Designing a minibinder for a glyoxalase/bleomycin resistance protein/dioxygenase

The target is a glyoxalase/bleomycin resistance protein/dioxygenase from Pseudomonadota.

Target sequence: MRLQLALNVKNLDRAIKFYSEMFATPVHKQRPGYANFEIAQPPLKLVLFEHPGADEHLNHIGVECQSPSEFDAASDRLHAGNLSTSDVAETGCCHAKQSKFWTKEPDGLAWEWYRILDDDPDSAQNETGSSSAGCCGQQPGKESETQQVCCA

Starting binder sequence: GVSEEMYYMAMDIYELVRDGDMLPGNVSNFIYVRGEKSDDKQFKKDAKLLKESYDKQYEEYKKQGKDPEKIVEKMYKKLAEEYKKNN

Computed backbone of the complex, before any changes:
Amino acid sequence: MRLQLALNVKNLDRAIKFYSEMFATPVHKQRPGYANFEIAQPPLKLVLFEHPGADEHLNHIGVECQSPSEFDAASDRLHAGNLSTSDVAETGCCHAKQSKFWTKEPDGLAWEWYRILDDDPDSAQNETGSSSAGCCGQQPGKESETQQVCCA
Amino acid sequence: GVSEEMYYMAMDIYELVRDGDMLPGNVSNFIYVRGEKSDDKQFKKDAKLLKESYDKQYEEYKKQGKDPEKIVEKMYKKLAEEYKKNN
């Protein structure tokens, strides 16, 4: 896992130079109005939004899970707790694999928990595409429960 | 039609949101800043209109408790289809 820190900055080019020097790390991804860094020490994904009119420096904060198993474990733990979570909408389906969810701390700061969907070998282990009856394989072995959520 | 600059902006938004690099709530400002940085007057107008349309949908989805990532998906698919149809 690594922390994601997303900041609003007034001048992107200036911020890129500052953070590149501070973390001794070159920019990883850049688009007009956006940049990020993948910092190894500390493990940090730093995201910069050019937003001169922002009310606060902190845009959002999150945790990047490095594997589907890390994401699923975090999702299970946070959903089983008494935390307020905001999931990707699933309308009457089997549980599709989620790539992100939200939790909001009591004073309103939103935390994003996510994983990157890619060719991760662990993703292959979690993608058991042999779901029976068109639902996710996590259902009790049959569609006899008409309460099957729709898969994919 | 949809300009090349508009298509690439839509693609950037889609990819950044998909990868957890940008929230749907960040998209409005991203469009604004891309318009301010461009020298293309037509793109600046189109970006402003896109931002206005996006902001309306975002507020409506928030009121309804809908997933605002769906707005980004729809926006990208629509702009990409229009661009590819003319190119």

However believable, the structures and binding outcomes described here are computed predictions, not measurements.

1. E36N/D39K is level by the score with the starting design, which remains the parent sequence. Neither binder position, in helix 2 or the following loop, holds a lasting target contact before or after. The binder moves and its E15 gains a salt bridge to target R31, without net benefit.

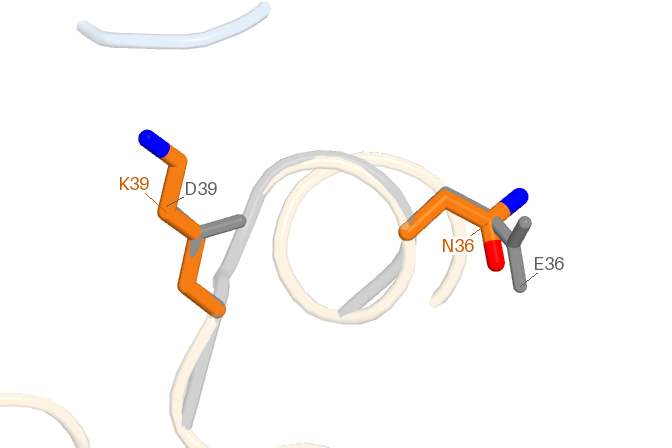
E36N/D39K, with the old binder laid onto the new pose, old side chains gray, new ones orange and no target residue (blue in other close-ups) near enough to draw. Dashes in these pictures mark polar contacts in a single prediction; only those that persist from model to model count as bonds in the text.

2. E15I/K37Q is far inferior by the score, and the binder can no longer be placed reliably. Its E15 only grazes target R31, whereas K37 in helix 2 forms a salt bridge with target E50. Neutral glutamine cannot keep that charge pair, a plausible cause, though E15I may contribute.

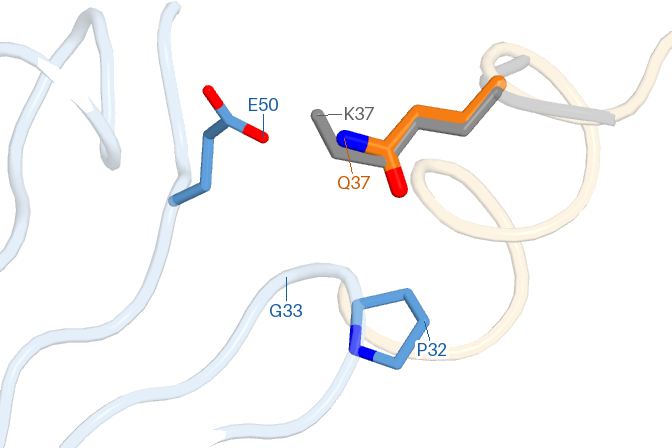
K37Q laid onto the earlier pose, with target P32, G33 and E50.

3. L16Q/N26G is also far inferior by the score, with no dependable binding arrangement. In the parent sequence, L16 in helix 1 rests on target Y34, while N26 in helix 2 lies against target F49 and hydrogen-bonds to N59. Polar glutamine and side-chain-free glycine probably cover these aromatic rings poorly.

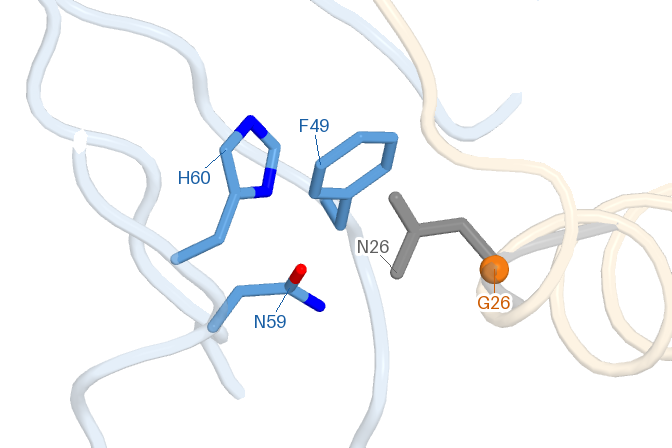
N26G laid onto the earlier pose, with target F49, N59 and H60.

4. By the score, L23F/N26E is inferior. In the binder's first loop, L23 touches target H60 and W102; the bulkier phenylalanine keeps H60 but exchanges W102 for E112. Binder E26 retains target F49 but loses the hydrogen bond to N59. Either loss could outweigh the shifted binder's new contacts with target R31 and T91.

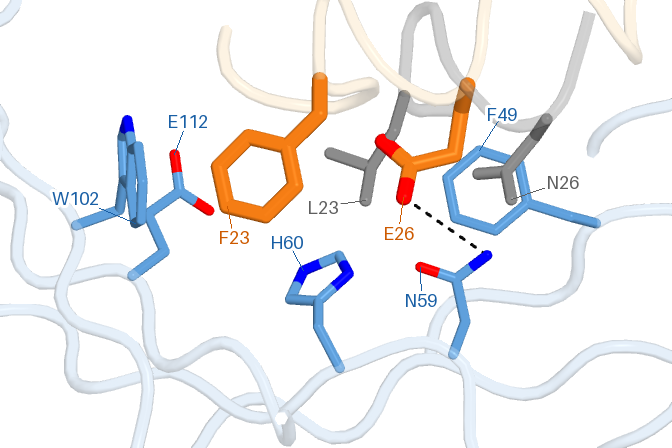
L23F/N26E with target F49, N59, H60, W102 and E112.

5. D55E/E69Q proves inferior by the score. Binder position 55 in helix 3 has no stable target partner either way. In helix 4, the salt bridge from E69 to target K100 dwindles to a glancing contact with glutamine, making the lost charge the likelier cause.

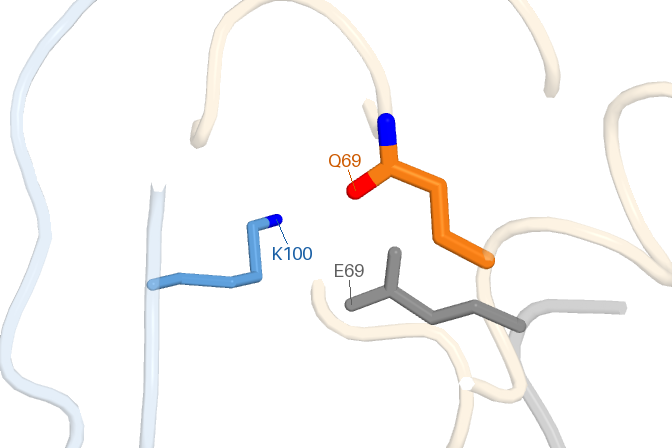
E69Q with target K100.

6. G25K/K70L is superior by the score and becomes the parent sequence. Two previously unengaged positions meet the target as the binder resettles: K25 in helix 2 hydrogen-bonds to the backbone of target N59, and L70 in helix 4 presses against target T91, whose methyl group suits a nonpolar neighbor. Either substitution could supply the gain.

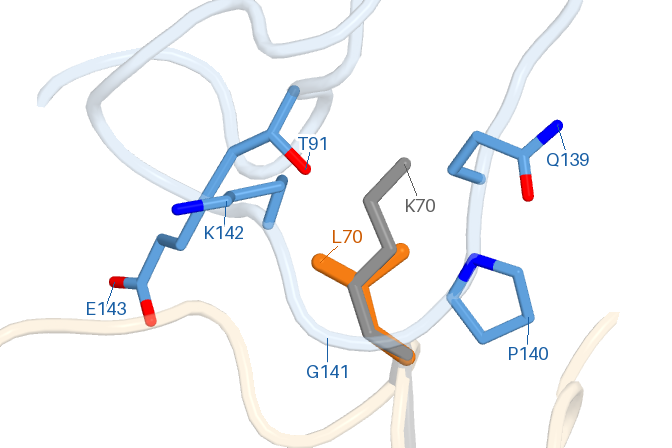
K70L, with the old binder laid onto the new pose, near target T91 and Q139 to E143.

7. L23H/D67N is inferior to the new parent sequence by the score. Binder H23 gives up leucine's packing against target H60 and W102, merely brushing K100 and E112. Binder loop position 67 trades target A89 for slight contact with H95, and hydrogen bonds to target Q4 and N59 disappear. Together with candidate 4, this suggests that leucine fits position 23 better than a flat ring does.

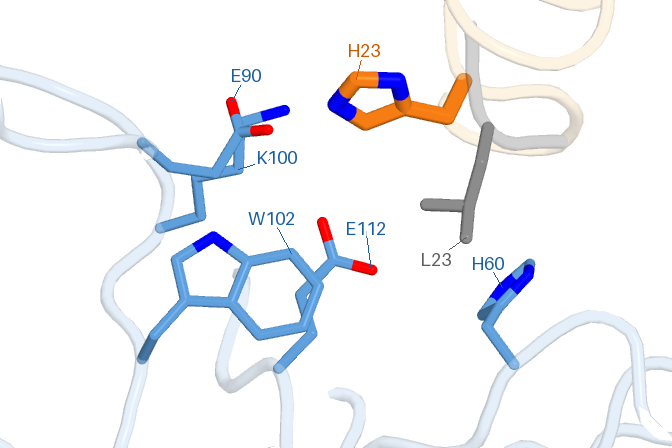
L23H with target H60, K100, W102 and E112.

8. K25G/L70A ties by the score, so K25 and L70 stay. Their contacts with target N59 and T91 vanish, as does a bond to target Q4, while binder V17 and R18 gain backbone hydrogen bonds to target Q98. This candidate differs from the start only by K70A, so the earlier gain may owe more to removing that lysine than to either added contact.

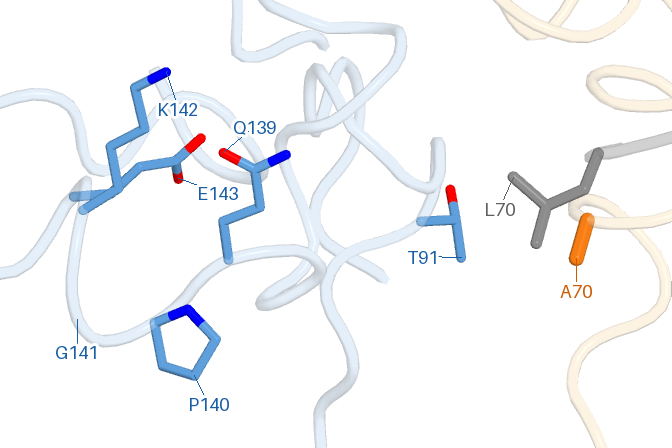
L70A with target T91 and Q139 to E143.

9. N29Y/F30M, in helix 2, comes out inferior by the score. Tyrosine preserves asparagine's hydrogen bond to the target E50 backbone and its contact with H51. Methionine, however, leaves target G33 and Y34 for F49. The flat F30 ring may suit that surface better than a flexible chain, although a cost from Y29 cannot be excluded.

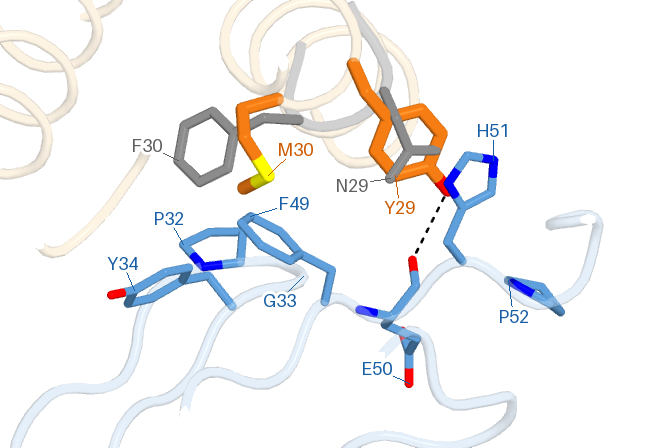
N29Y/F30M with target G33, Y34, F49, E50 and H51.

10. D21W/G65N is far inferior by the score and yields no trustworthy complex. Binder loop residue D21 forms salt bridges with target K29 and K45 and hydrogen bonds with Y34 and N36, whereas binder G65 has no regular partner. Bulky, uncharged tryptophan most likely dismantles this polar network.

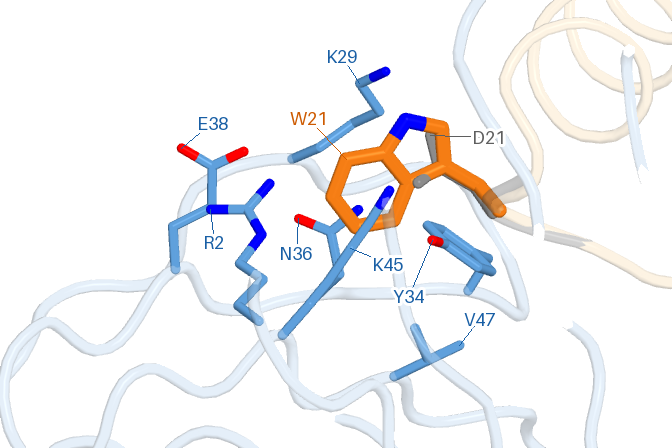
D21W laid onto the earlier pose, with target K29, Y34, N36 and K45.

11. With D19A/F30K, the candidate is far inferior by the score, and its placement is uncertain. Alanine removes the helix 1 carboxylate that pairs with target K29, and lysine puts a charge where a ring covers target G33 and Y34. Both changes could hurt, and their effects cannot be separated.

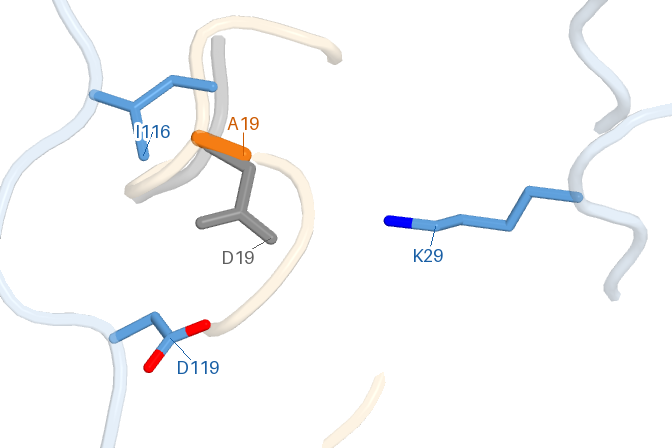
D19A laid onto the earlier pose, with target K29, I116 and D119.

12. R34K/K74P is inferior by the score. Binder position 34 still touches target P32, and position 74 stays unengaged, so these contacts do not explain the result. The binder does shift, losing the backbone hydrogen bond between its G20 and target Q4. The shorter lysine or a proline in helix 4 might be responsible.

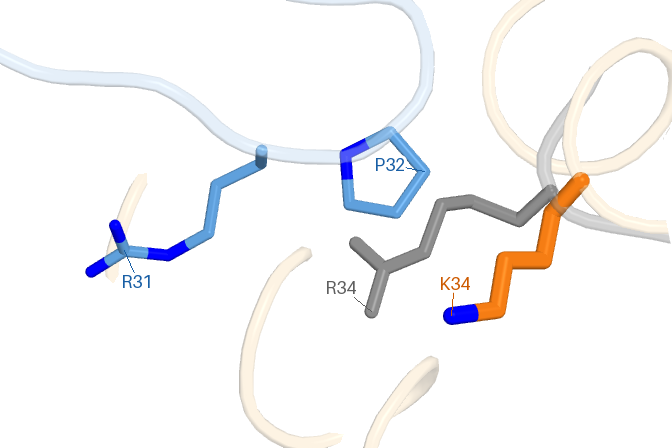
R34K with target R31 and P32.

13. By the score, K25H/Y61L is inferior. Histidine scarcely reaches target N59, losing lysine's hydrogen bond, though binder E15 gains a salt bridge to target R31. Binder position 61 makes no persistent target contact. Since candidate 8 tolerates glycine at 25, Y61L may instead be disturbing helix 3 within the binder.

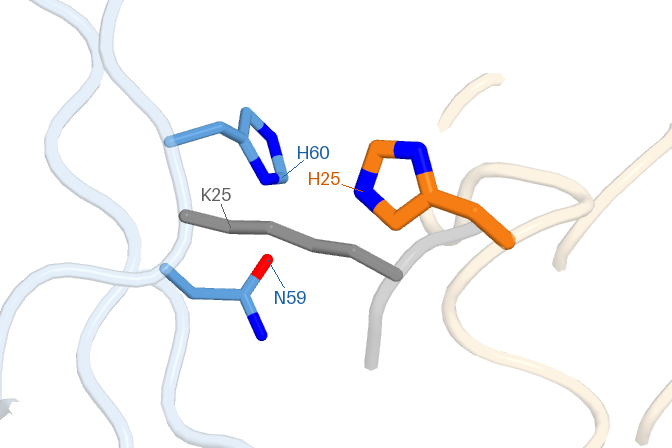
K25H with target N59 and H60.

14. D12L/E15D, in helix 1, is far inferior by the score. Leucine still touches target R31 but cannot form aspartate's salt bridge, and position 15 now grazes target P121 instead of R31. Binder D21 also rearranges, losing its salt bridge to target K29. Poorer charge pairing along this basic patch probably explains the drop.

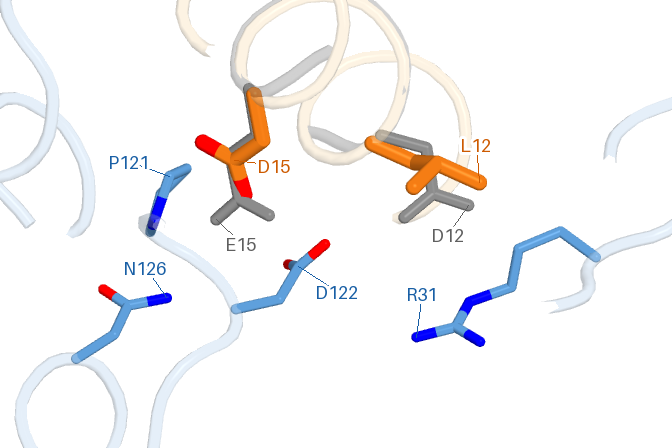
D12L/E15D, with the old binder laid onto the new pose, near target R31, P121, D122 and N126.

15. L16I/E59K is superior by the score and is carried forward as the parent sequence. Isoleucine keeps leucine's hydrophobic contact with target Y34, while position 59 in helix 3 remains unengaged. As the binder shifts, its E15 pairs with target R31, V17 makes a backbone hydrogen bond to target Q98, and R18 meets target A96. These gains may outweigh losses that include the bridge from D21 to target K29, but neither substitution can be credited alone.

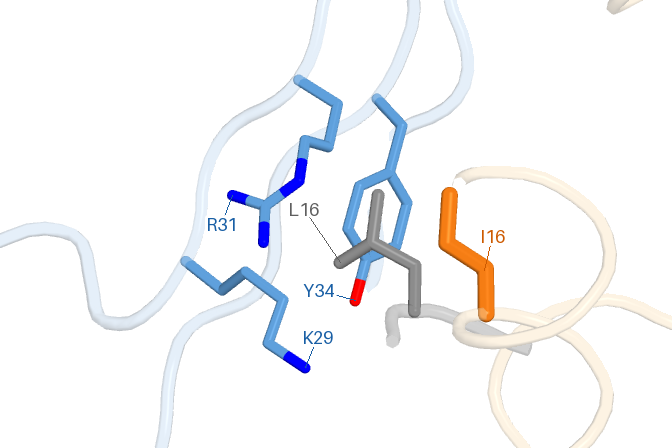
L16I with target K29, R31 and Y34.

16. F30Y/K74P is about equal by the score and is not retained. Tyrosine keeps the ring against target G33, adds contact with Y34 and hydrogen-bonds to the P32 backbone. Binder position 74 only skims the target's C-terminal end before and after, and neighboring E73 loses target G92. Both substitutions may be neutral, or a helpful tyrosine may offset a helix-straining proline.

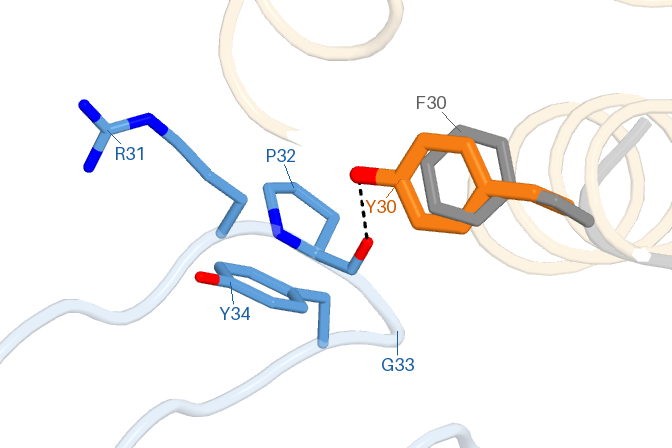
F30Y with target R31, P32, G33 and Y34.

17. D21L/K25D is inferior by the score. Leucine lies against target Q4, K45 and V47 but forfeits aspartate's salt bridge to K45 and hydrogen bonds to Y34 and N36. Binder position 25 now has no consistent partner as either residue, and the helix 1 contacts gained in candidate 15 disappear. Nonpolar packing seems a poor replacement for the D21 network.

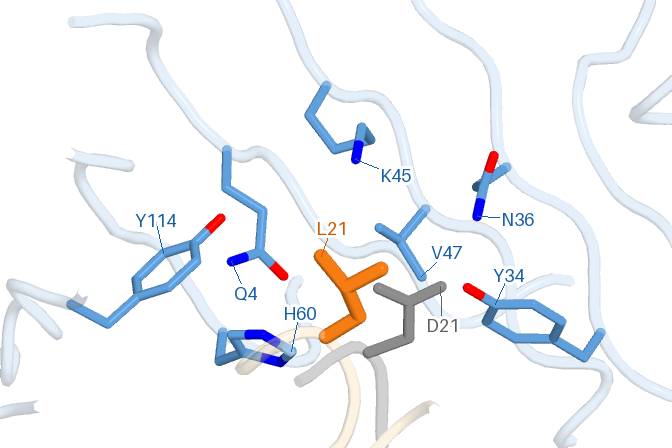
D21L with target Q4, Y34, N36, K45 and V47.

The best design is candidate 15, carrying L16I/G25K/E59K/K70L. It is far superior to the start by the score, and its interface is confidently predicted.

Final binder sequence: GVSEEMYYMAMDIYEIVRDGDMLPKNVSNFIYVRGEKSDDKQFKKDAKLLKESYDKQYKEYKKQGKDPELIVEKMYKKLAEEYKKNN

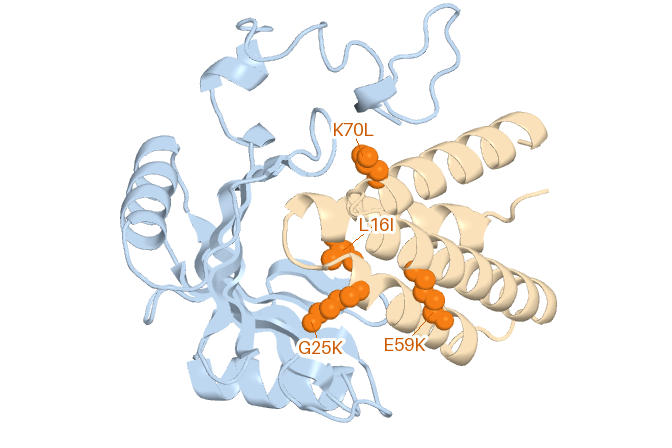
The final complex, with the target pale blue, the binder pale orange and side chains that differ from the start as orange spheres.

The predictions favor acidic binder residues facing the target's basic ones: D12 and E15 at target R31, D19 at K29, D21 at K45 and E69 at K100. Aspartate seems especially suitable at 21, where it also hydrogen-bonds to target Y34 and N36. Binder K37 supplies the opposite charge for target E50.

Between these pairs, the models favor a branched hydrophobic residue at binder position 16 against target Y34, leucine at 23 against target H60, asparagine at 26 bonding to target N59, and an aromatic ring at 30 over target G33. Leucine or alanine appears preferable to lysine at 70, while lysine at 25 seems dispensable.

For predicted binding, the changes to avoid are neutralizing the salt bridges, placing rings at 21 or 23, and replacing the hydrophobic residues at 16 and 30 with strongly polar ones. Because every candidate combines two substitutions, these preferences remain inferences.